# Editing a minibinder against an Oppiella nova cystatin domain

The target was a cystatin domain-containing protein from the mite Oppiella nova, and the binder was a helical miniprotein of 85 residues.

Target sequence: MNTYIVLSLLFVGLNAFPMTTPDSDSVGDVKDVDPNQPEVKEAISFAFNVIHSSIDSTHAIAMGKVLKAQSQVVSGEKFYITLEVNETDCAKHVTDLKPCKVIRSEVCTSVVLSRHWDPTDKNQILSFSCNGI

Starting binder: GEEEIIEAIREGFEKYKKEGKLAFFIVGLVANAEKALASERARERLRENATEIPKSFIERVVKRFAKSEEIYRRIMRALYPDEAQ

Predicted structure:
């Protein structure tokens, strides 16, 4: 059951039951989203930066393909992102990665909560995992 | 009445904004579109509120929760009348 917190727009007739539920954070289905939309692209970049900071490598790390992007309406928008994270043959200090060759690819998943209207805490990482067995 | 609806819109927006849950404001607008869009003053208040939320996000939420294309277009036309041409 999708749980709406619509008390602000439904004052009349709501006194019979509280509209809040234990699962008020989950209100809609997970749906595919276009990874090129500005807010989606921003969330993907945020996730990559967090994943990048977790990698201890002497090589430069680059974002690869975005394999999947999905979102769910909650208190803001929760993104489920699957992307390739590439270790390159360039040294870590290199900033232009275009000539670098990919020497290893890893698939990482991440969950990002975005409150698009909040300039001070717009994106939060909820979890991430890289499938480095 | 109209005044009650306008006050509900104002209070709801402030509450959800303070709680970090403005997605719920848009969901509530969809659920109450008939009442929320009934008057020009209510629509004006909603347009002011919408300036604080990215349009593309509003589009995604309204598209997902509106029960018909008609409701979706009524909401988007009300919020973005200059773009409904």
């Amino acid at each position: 059951m999708n749980t709406y917190i619509v008390l602000s727009l439904l004052f009349v007739g709501l006194n019979a039951f509280p509209m809040t539920t234990p699962d008020s954070d989950s209100v809609g289905d997970v749906k595919d989203v276009d990874p090129n939309q500005p807010e989606v692209k921003e969330a993907i970049s945020f996730a990559f930066n967090v994943i990048h900071s977790s990698i201890d490598s002497t090589h430069a790390i680059a974002m690869g393909k975005v394999l999947k992007a999905q979102s769910q309406v909650v208190s803001g928008e929760k993104f489920y992102i699957t992307l390739e994270v590439n270790e390159t043959d360039c040294a870590k200090h290199v900033t232009d990665l275009k000539p670098c060759k990919v020497i290893r690819s890893e698939v990482c998943t991440s969950v990002v909560l975005s409150r698009h209207w909040d300039p001070t805490d717009k994106n939060q990482i909820l979890s991430f995992s890289c499938n480095g067995i | 009445g109209e005044e009650e609806i306008i006050e509900a819109i104002r209070e709801g927006f402030e509450k959800y904004k303070k709680e970090g849950k403005l997605a719920f404001f848009i969901v509530g607008l969809v659920a109450n579109a008939e009442k929320a869009l009934a008057s020009e003053r209510a629509r004006e208040r909603l347009r002011e509120n919408a300036t604080e939320i990215p349009k593309s996000f509003i589009e995604r939420v309204v598209k997902r929760f509106a029960k018909s294309e008609e409701i979706y277009r009524r909401i988007m036309r009300a919020l973005y009348p200059d773009e409904a041409q």

The site combined the target's flexible-looking N-terminal stretch, strand residues S71 to V73 and E77, the V74 to G76 loop, the region around E39, and a loop bearing H116 and W117. The starting binder faced it with helices 1, 2 and 4. All structures and outcomes here were computed, with designs ranked on their predicted interfaces and nothing measured.

## L22M, A23Y, F57N and R64F

This variant ranked lower than the starting design and could not be placed reliably on the target. Binder L22 had rested on target W117, A23 against S75 and G76, and F57 against E77 and H116. Binder R64 had hydrogen-bonded to target S71, which a phenylalanine side chain cannot do. With four contacts altered, no single cause could be identified.

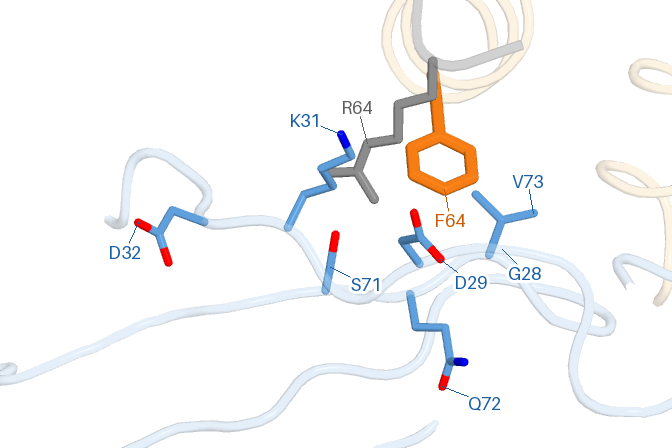
R64F is overlaid on the earlier pose near target K31 and S71, with the old side chain gray, the new one orange and target residues blue. In every panel, a dashed line is a polar contact in that particular model; some don't hold up in repeat predictions, and the text doesn't count them.

## G28D and K35E

Predicted affinity increased greatly with these two helix 2 edits, and the variant became the running best. Neither position had held a steady contact. Afterwards the binder sat differently, with its D28 grazing target G13 and L14 and its E35 still free. Such sparse contacts did not explain the gain.

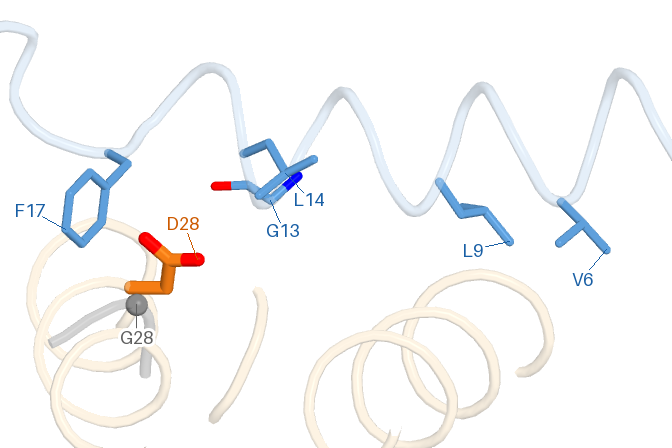
G28D is shown with target G13, L14 and F17.

## E4A, G12N, F24L and A31K

The variant ranked higher, so all four edits were carried forward. In helix 1, binder G12 had only brushed target L10, whereas N12 hydrogen-bonded to the backbone of F17 and packed against F17 and M19. Binder F24 had contacted target F17, V74 and S75, while the smaller L24 met P22. Binder K31 lightly touched target T20 and S26, and A4 stayed clear.

The pose moved again, bringing binder I9 onto target F17, and binder K15 and Y16 onto M19. A better hold on this greasy stretch plausibly helped, though no edit was isolated.

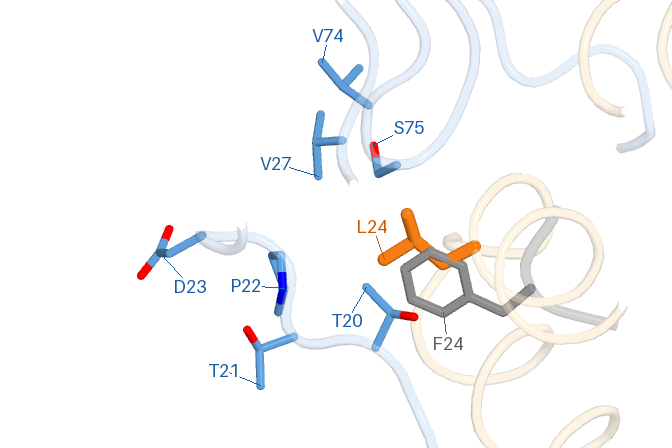
F24L is shown with target P22, V74 and S75.

## K15I, R64N and F65N

These edits sharply decreased predicted affinity and left no dependable pose. Binder K15 had lain against target M19. In helix 4, R64 had reached target K31 and S71, while F65 covered V27, G28 and V73. Asparagine is shorter than arginine and far more polar than phenylalanine, so both reach and nonpolar cover were probably lost.

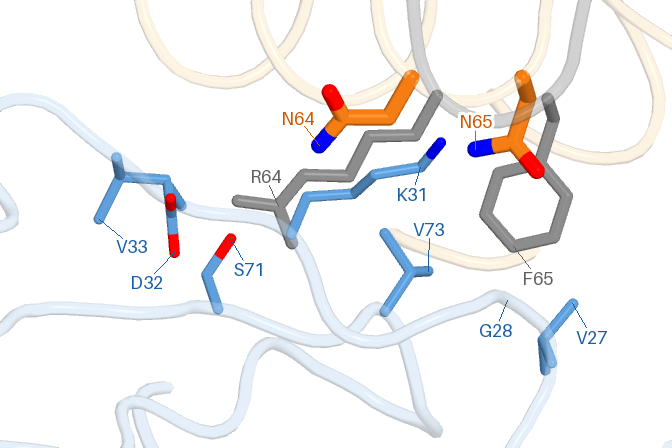
R64N and F65N are shown with target V27, K31, S71 and V73.

## A4E, D28G, K31A and N49D

This variant, which undid three earlier edits and added one, ranked lower. Binder D28 had by now been packing against target M19 and T20 and hydrogen-bonding to T20. Glycine kept none of this, and A31 lost the lysine's light contacts. Binder positions 4 and 49 remained off the interface. The pose shifted, and helix 1 lost the contacts of I9 and N12 with target F17 and M19, suggesting that helices 1 and 2 had held that stretch jointly.

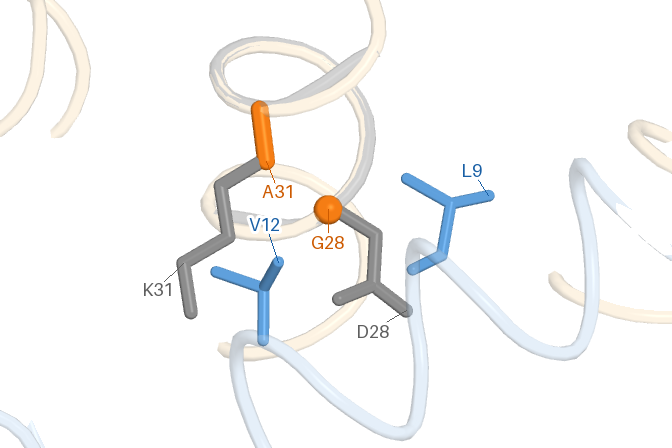
D28G and K31A are shown near target L9 and V12, with the old binder laid onto the new pose.

## L22D, A23F, E35N and P54M

The variant fell far below the running best, and its placement was uncertain. L22D put a charge where leucine had met target W117. Binder A23 had sat against target G76 with its backbone bonded to that of S75, a close approach that phenylalanine might obstruct. Binder P54 had packed on target H116, while E35 had only skimmed A16.

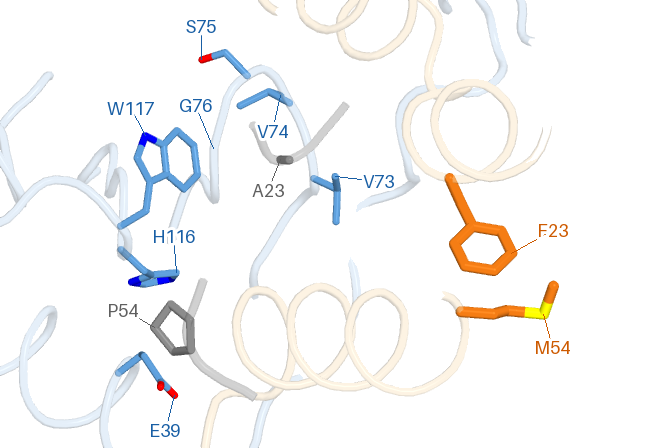
A23F and P54M are overlaid on the earlier pose near target S75, G76 and H116.

## K15N, P54S and R60Y

Predicted affinity dropped steeply, and no trustworthy complex emerged. Binder R60 had formed salt bridges with target E39 and E77 and a hydrogen bond with Q37. Neutral tyrosine could not supply the charge that suited this acidic pair. The variant also replaced binder K15 and P54, the partners of target M19 and H116, so arginine's share was unclear.

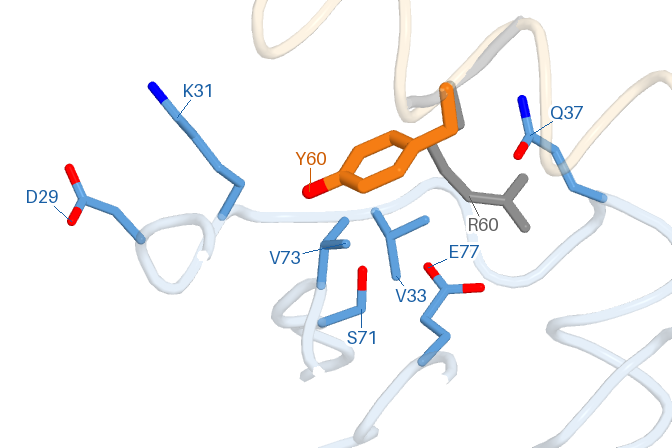
R60Y is overlaid on the earlier pose near target Q37 and E77.

## L22Y and P54E

This pair ranked far lower, without a convincing pose. Tyrosine may have been too bulky for leucine's place against target W117. Glutamate removed the rigid proline ring from the binder loop beside target H116 and put a negative charge near target E39. Either edit could have been responsible.

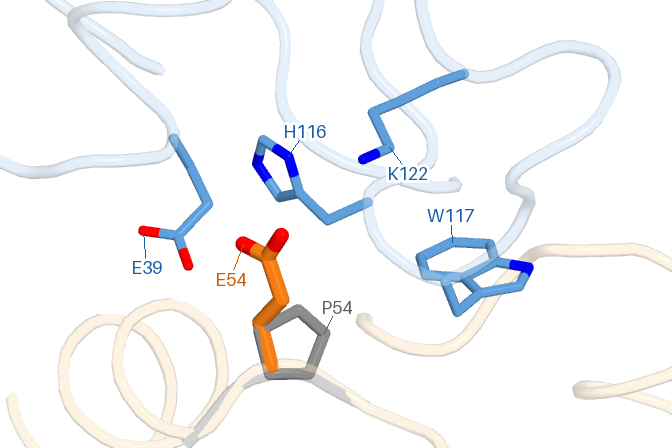
P54E is overlaid on the earlier pose near target E39, H116 and W117.

## A36L, E52I and D82E

Predicted affinity increased, and these edits joined the running best. Binder L36 lost alanine's faint contact with target F17, I52 in helix 3 brushed W117 just as glutamate had, and position 82 touched nothing steadily in either form. The contacts offered no clear reason for the improvement.

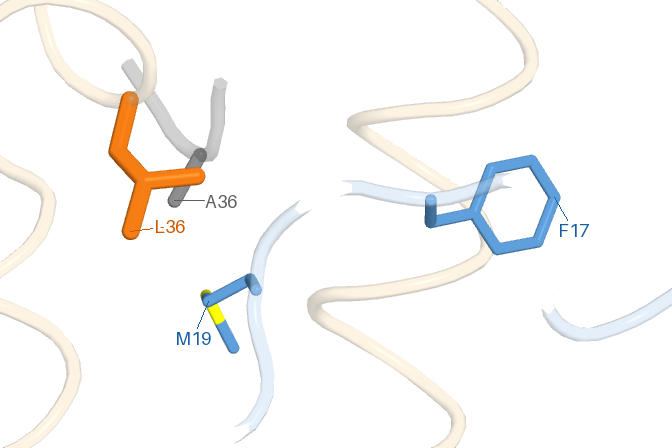
A36L is shown with target F17 and M19.

## D28M and F57M

The two methionines ranked far lower. Binder M28 still packed against target M19, but M57 exchanged phenylalanine's contact with E77 for one with W117, keeping H116. Binder F65 also left target G28. New contacts from binder I5, V27 and K31 to target F17, P22 and T20, respectively, did not compensate.

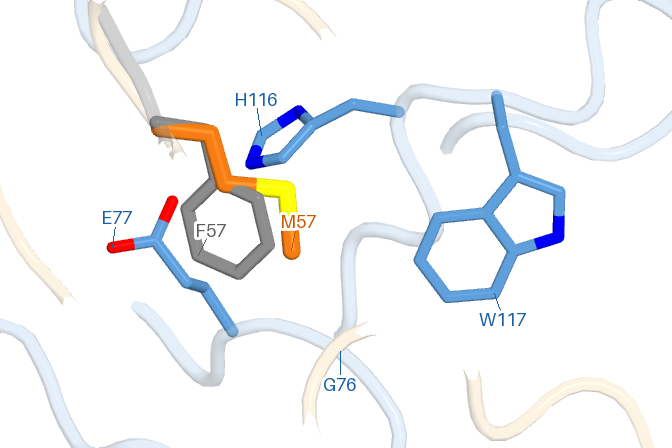
F57M is shown with target E77, H116 and W117.

## E35A and F57M

A large decrease in predicted affinity followed this pair. Binder A35 gained only a glancing contact with target N15. Binder M57 again traded target E77 for W117, and F65 again lost target G28. The repeat with a different partner edit pointed to F57M, although it was never tried alone. A flat, rigid ring may fill the space between target E77 and H116 better than a flexible chain.

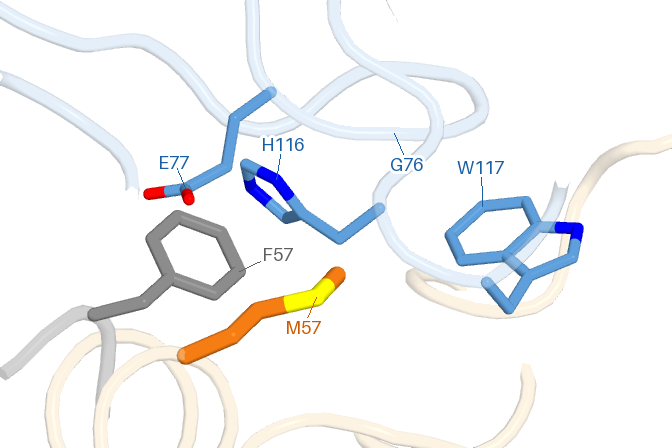
F57M is shown beside target G76, E77, H116 and W117.

## N12R and F57I

The variant ranked far lower and had no well-defined pose. Binder N12 had packed against target M19, where the much longer arginine may not have fitted. Isoleucine kept binder position 57 nonpolar, but its branched shape was probably a poor substitute for the ring against target E77 and H116.

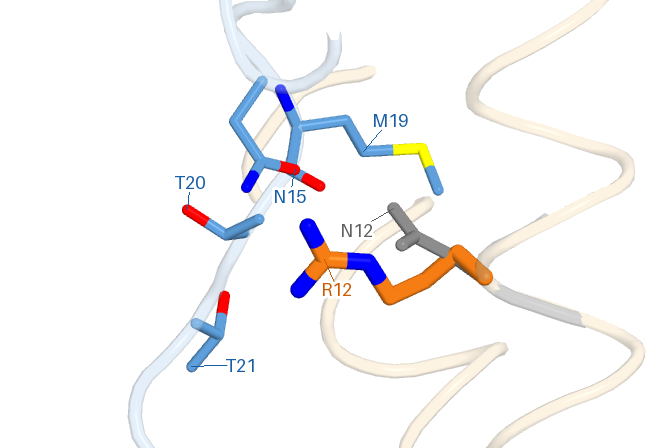
N12R is overlaid on the earlier pose near target M19 and T20.

## E19D, K21P and A23V

These edits greatly decreased predicted affinity. Binder P21 lost lysine's contact with target S75, and V23 lost alanine's backbone bond to S75 and its packing on G76. In the shifted pose, binder V23 met target W117, D19 newly brushed it, and L22 came away from it. Proline's backbone constraint or valine's branching could have disturbed this snug start of helix 2.

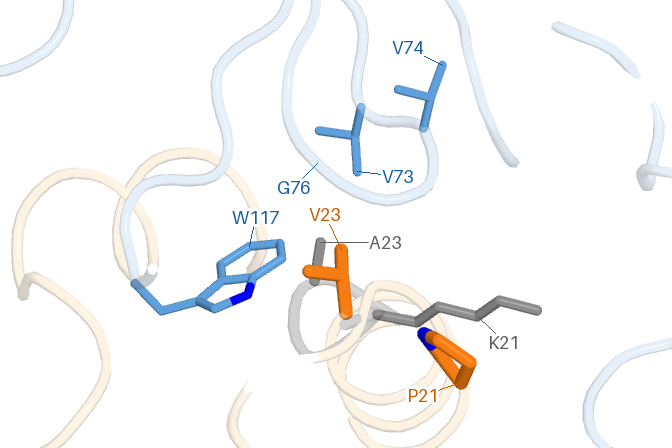
A23V and K21P are shown near target G76 and W117, with the old binder laid onto the new pose.

## A4S, E7M, A23S and V27E

The ranking fell steeply, and the binder's position became uncertain. Binder A4 and E7 had made no steady contact. V27E placed a charge where valine had grazed nonpolar target V73, and A23S added a hydroxyl beside target G76. Both polar groups may have been costly to bury.

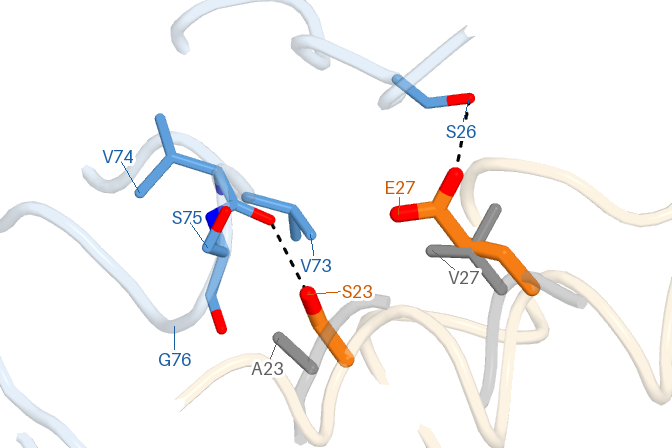
A23S and V27E are shown with target V73, S75 and G76.

## L22I, E35L, I52L and F57R

Predicted affinity decreased markedly, with no reliable pose. The edits at binder positions 22 and 52 reshaped side chains beside target W117, while E35 had been free. Arginine at binder position 57 might have paired with target E77, but any such attraction did not rescue a variant lacking the phenyl ring.

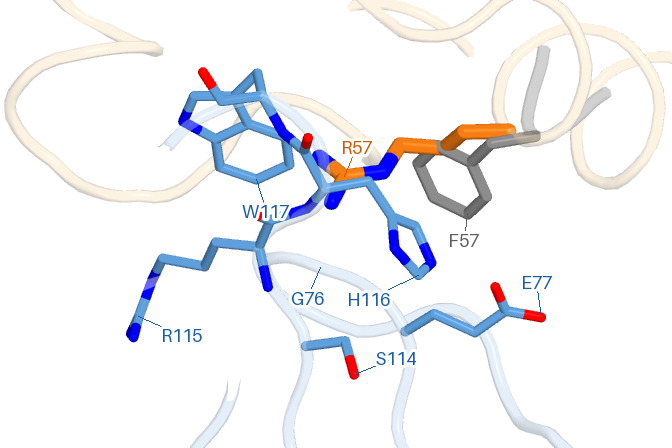
F57R is overlaid on the earlier pose near target E77 and H116.

## A8E, D28Y, L36F and F57Y

This variant ranked well below the running best and lacked a credible placement. A8E put a charge where alanine had packed on target F17, and D28Y added bulk beside M19. Binder L36 had no steady partner. F57Y kept the ring beside target E77 and H116 but added a hydroxyl, whose effect could not be separated from the rest.

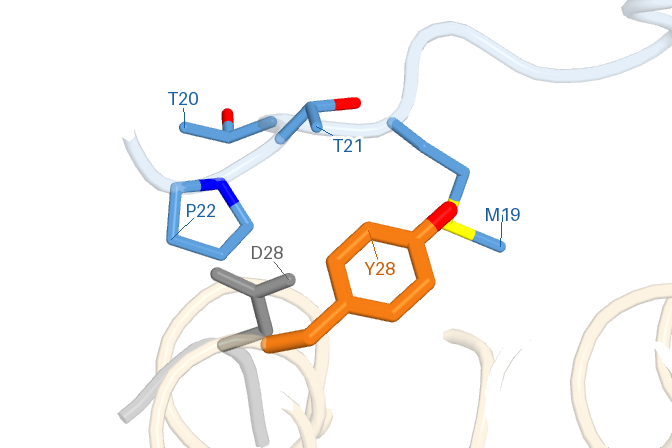
D28Y is shown with target M19, T20 and P22.

## K21N, K31R, E35Q and R60I

Predicted affinity fell a long way, and the pose was unresolved. Binder K31 and E35 had no steady contacts, whereas K21 had lain against target S75. Like tyrosine earlier, isoleucine at binder position 60 could not form salt bridges with target E39 and E77, making it a likely contributor.

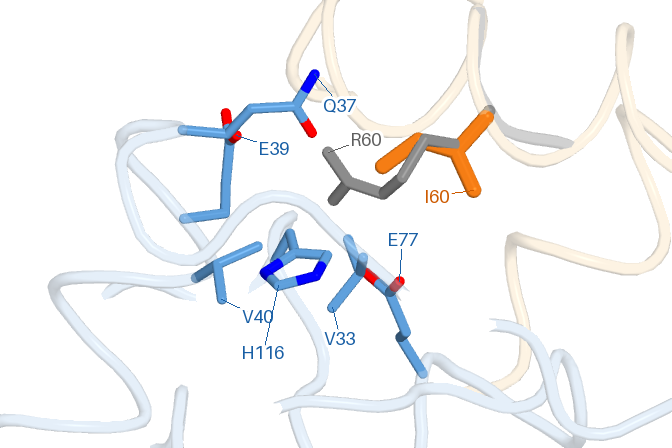
R60I is overlaid on the earlier pose near target Q37, E39 and E77.

## K21M, K31M, P54N and F65S

The variant ranked much lower and yielded no secure pose. Binder K31 had been free, but the other edits altered contacts: K21 with target S75, P54 with E39 and H116, and F65 with G28 and V73. Serine, like asparagine before it, probably offered too little nonpolar surface at binder position 65.

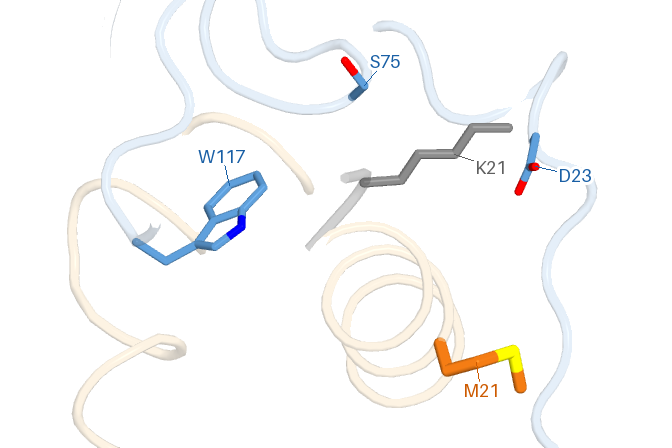
K21M is overlaid on the earlier pose near target S75 and W117.

## A4E, D28G and I52E

Returning these three positions to their starting residues decreased predicted affinity. Binder G28 lost aspartate's packing on target M19 and only grazed F17. Binder E52 brushed target W117 as isoleucine had, and position 4 stayed clear. The lost M19 contact was the most visible explanation, though it was not isolated.

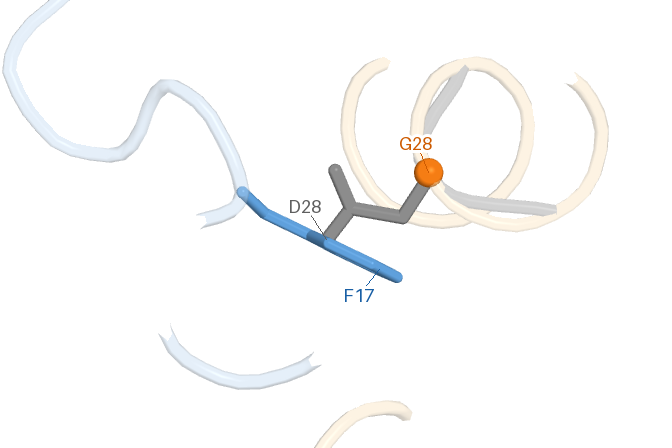
D28G is shown near target F17, with the old binder laid onto the new pose.

## The final design and what the target wants

The overall best carried E4A, G12N, F24L, G28D, A31K, K35E, A36L, E52I and D82E. It ranked far higher than the start, with a confidently predicted interface.

Final binder: GEEAIIEAIRENFEKYKKEGKLALFIVDLVKNAEELLASERARERLRENATIIPKSFIERVVKRFAKSEEIYRRIMRALYPEEAQ

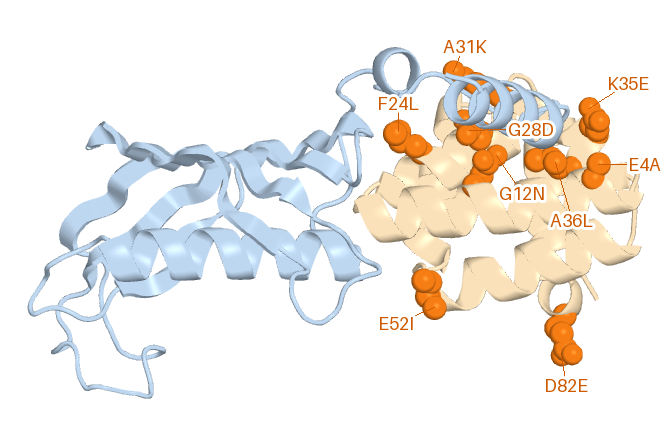
The whole final complex shows the target in pale blue, the binder in pale orange and the changed side chains as orange spheres.

The predictions favored keeping the original contacts of helix 4. Long, positive binder R60 served target Q37, E39 and E77, and R64 reached S71. Phenylalanine suited binder position 57 against target E77 and H116, and position 65 against G28 and V73, beside V61. Just before that helix, compact binder P54 met target E39 and H116.

At the start of helix 2, they favored binder K21 along target S75, nonpolar L22 on W117, and small A23 where the two backbones bonded. The improved designs also engaged the target's N-terminal stretch, ending with binder A8 on F17, and the short, polar N12 and D28 on M19.

Since edits always came in groups, these preferences remained inferences. The predictions argued against neutralizing binder R60, replacing F57 or P54, making F65 small and polar, enlarging A23, or placing charges against target F17, V73 and W117.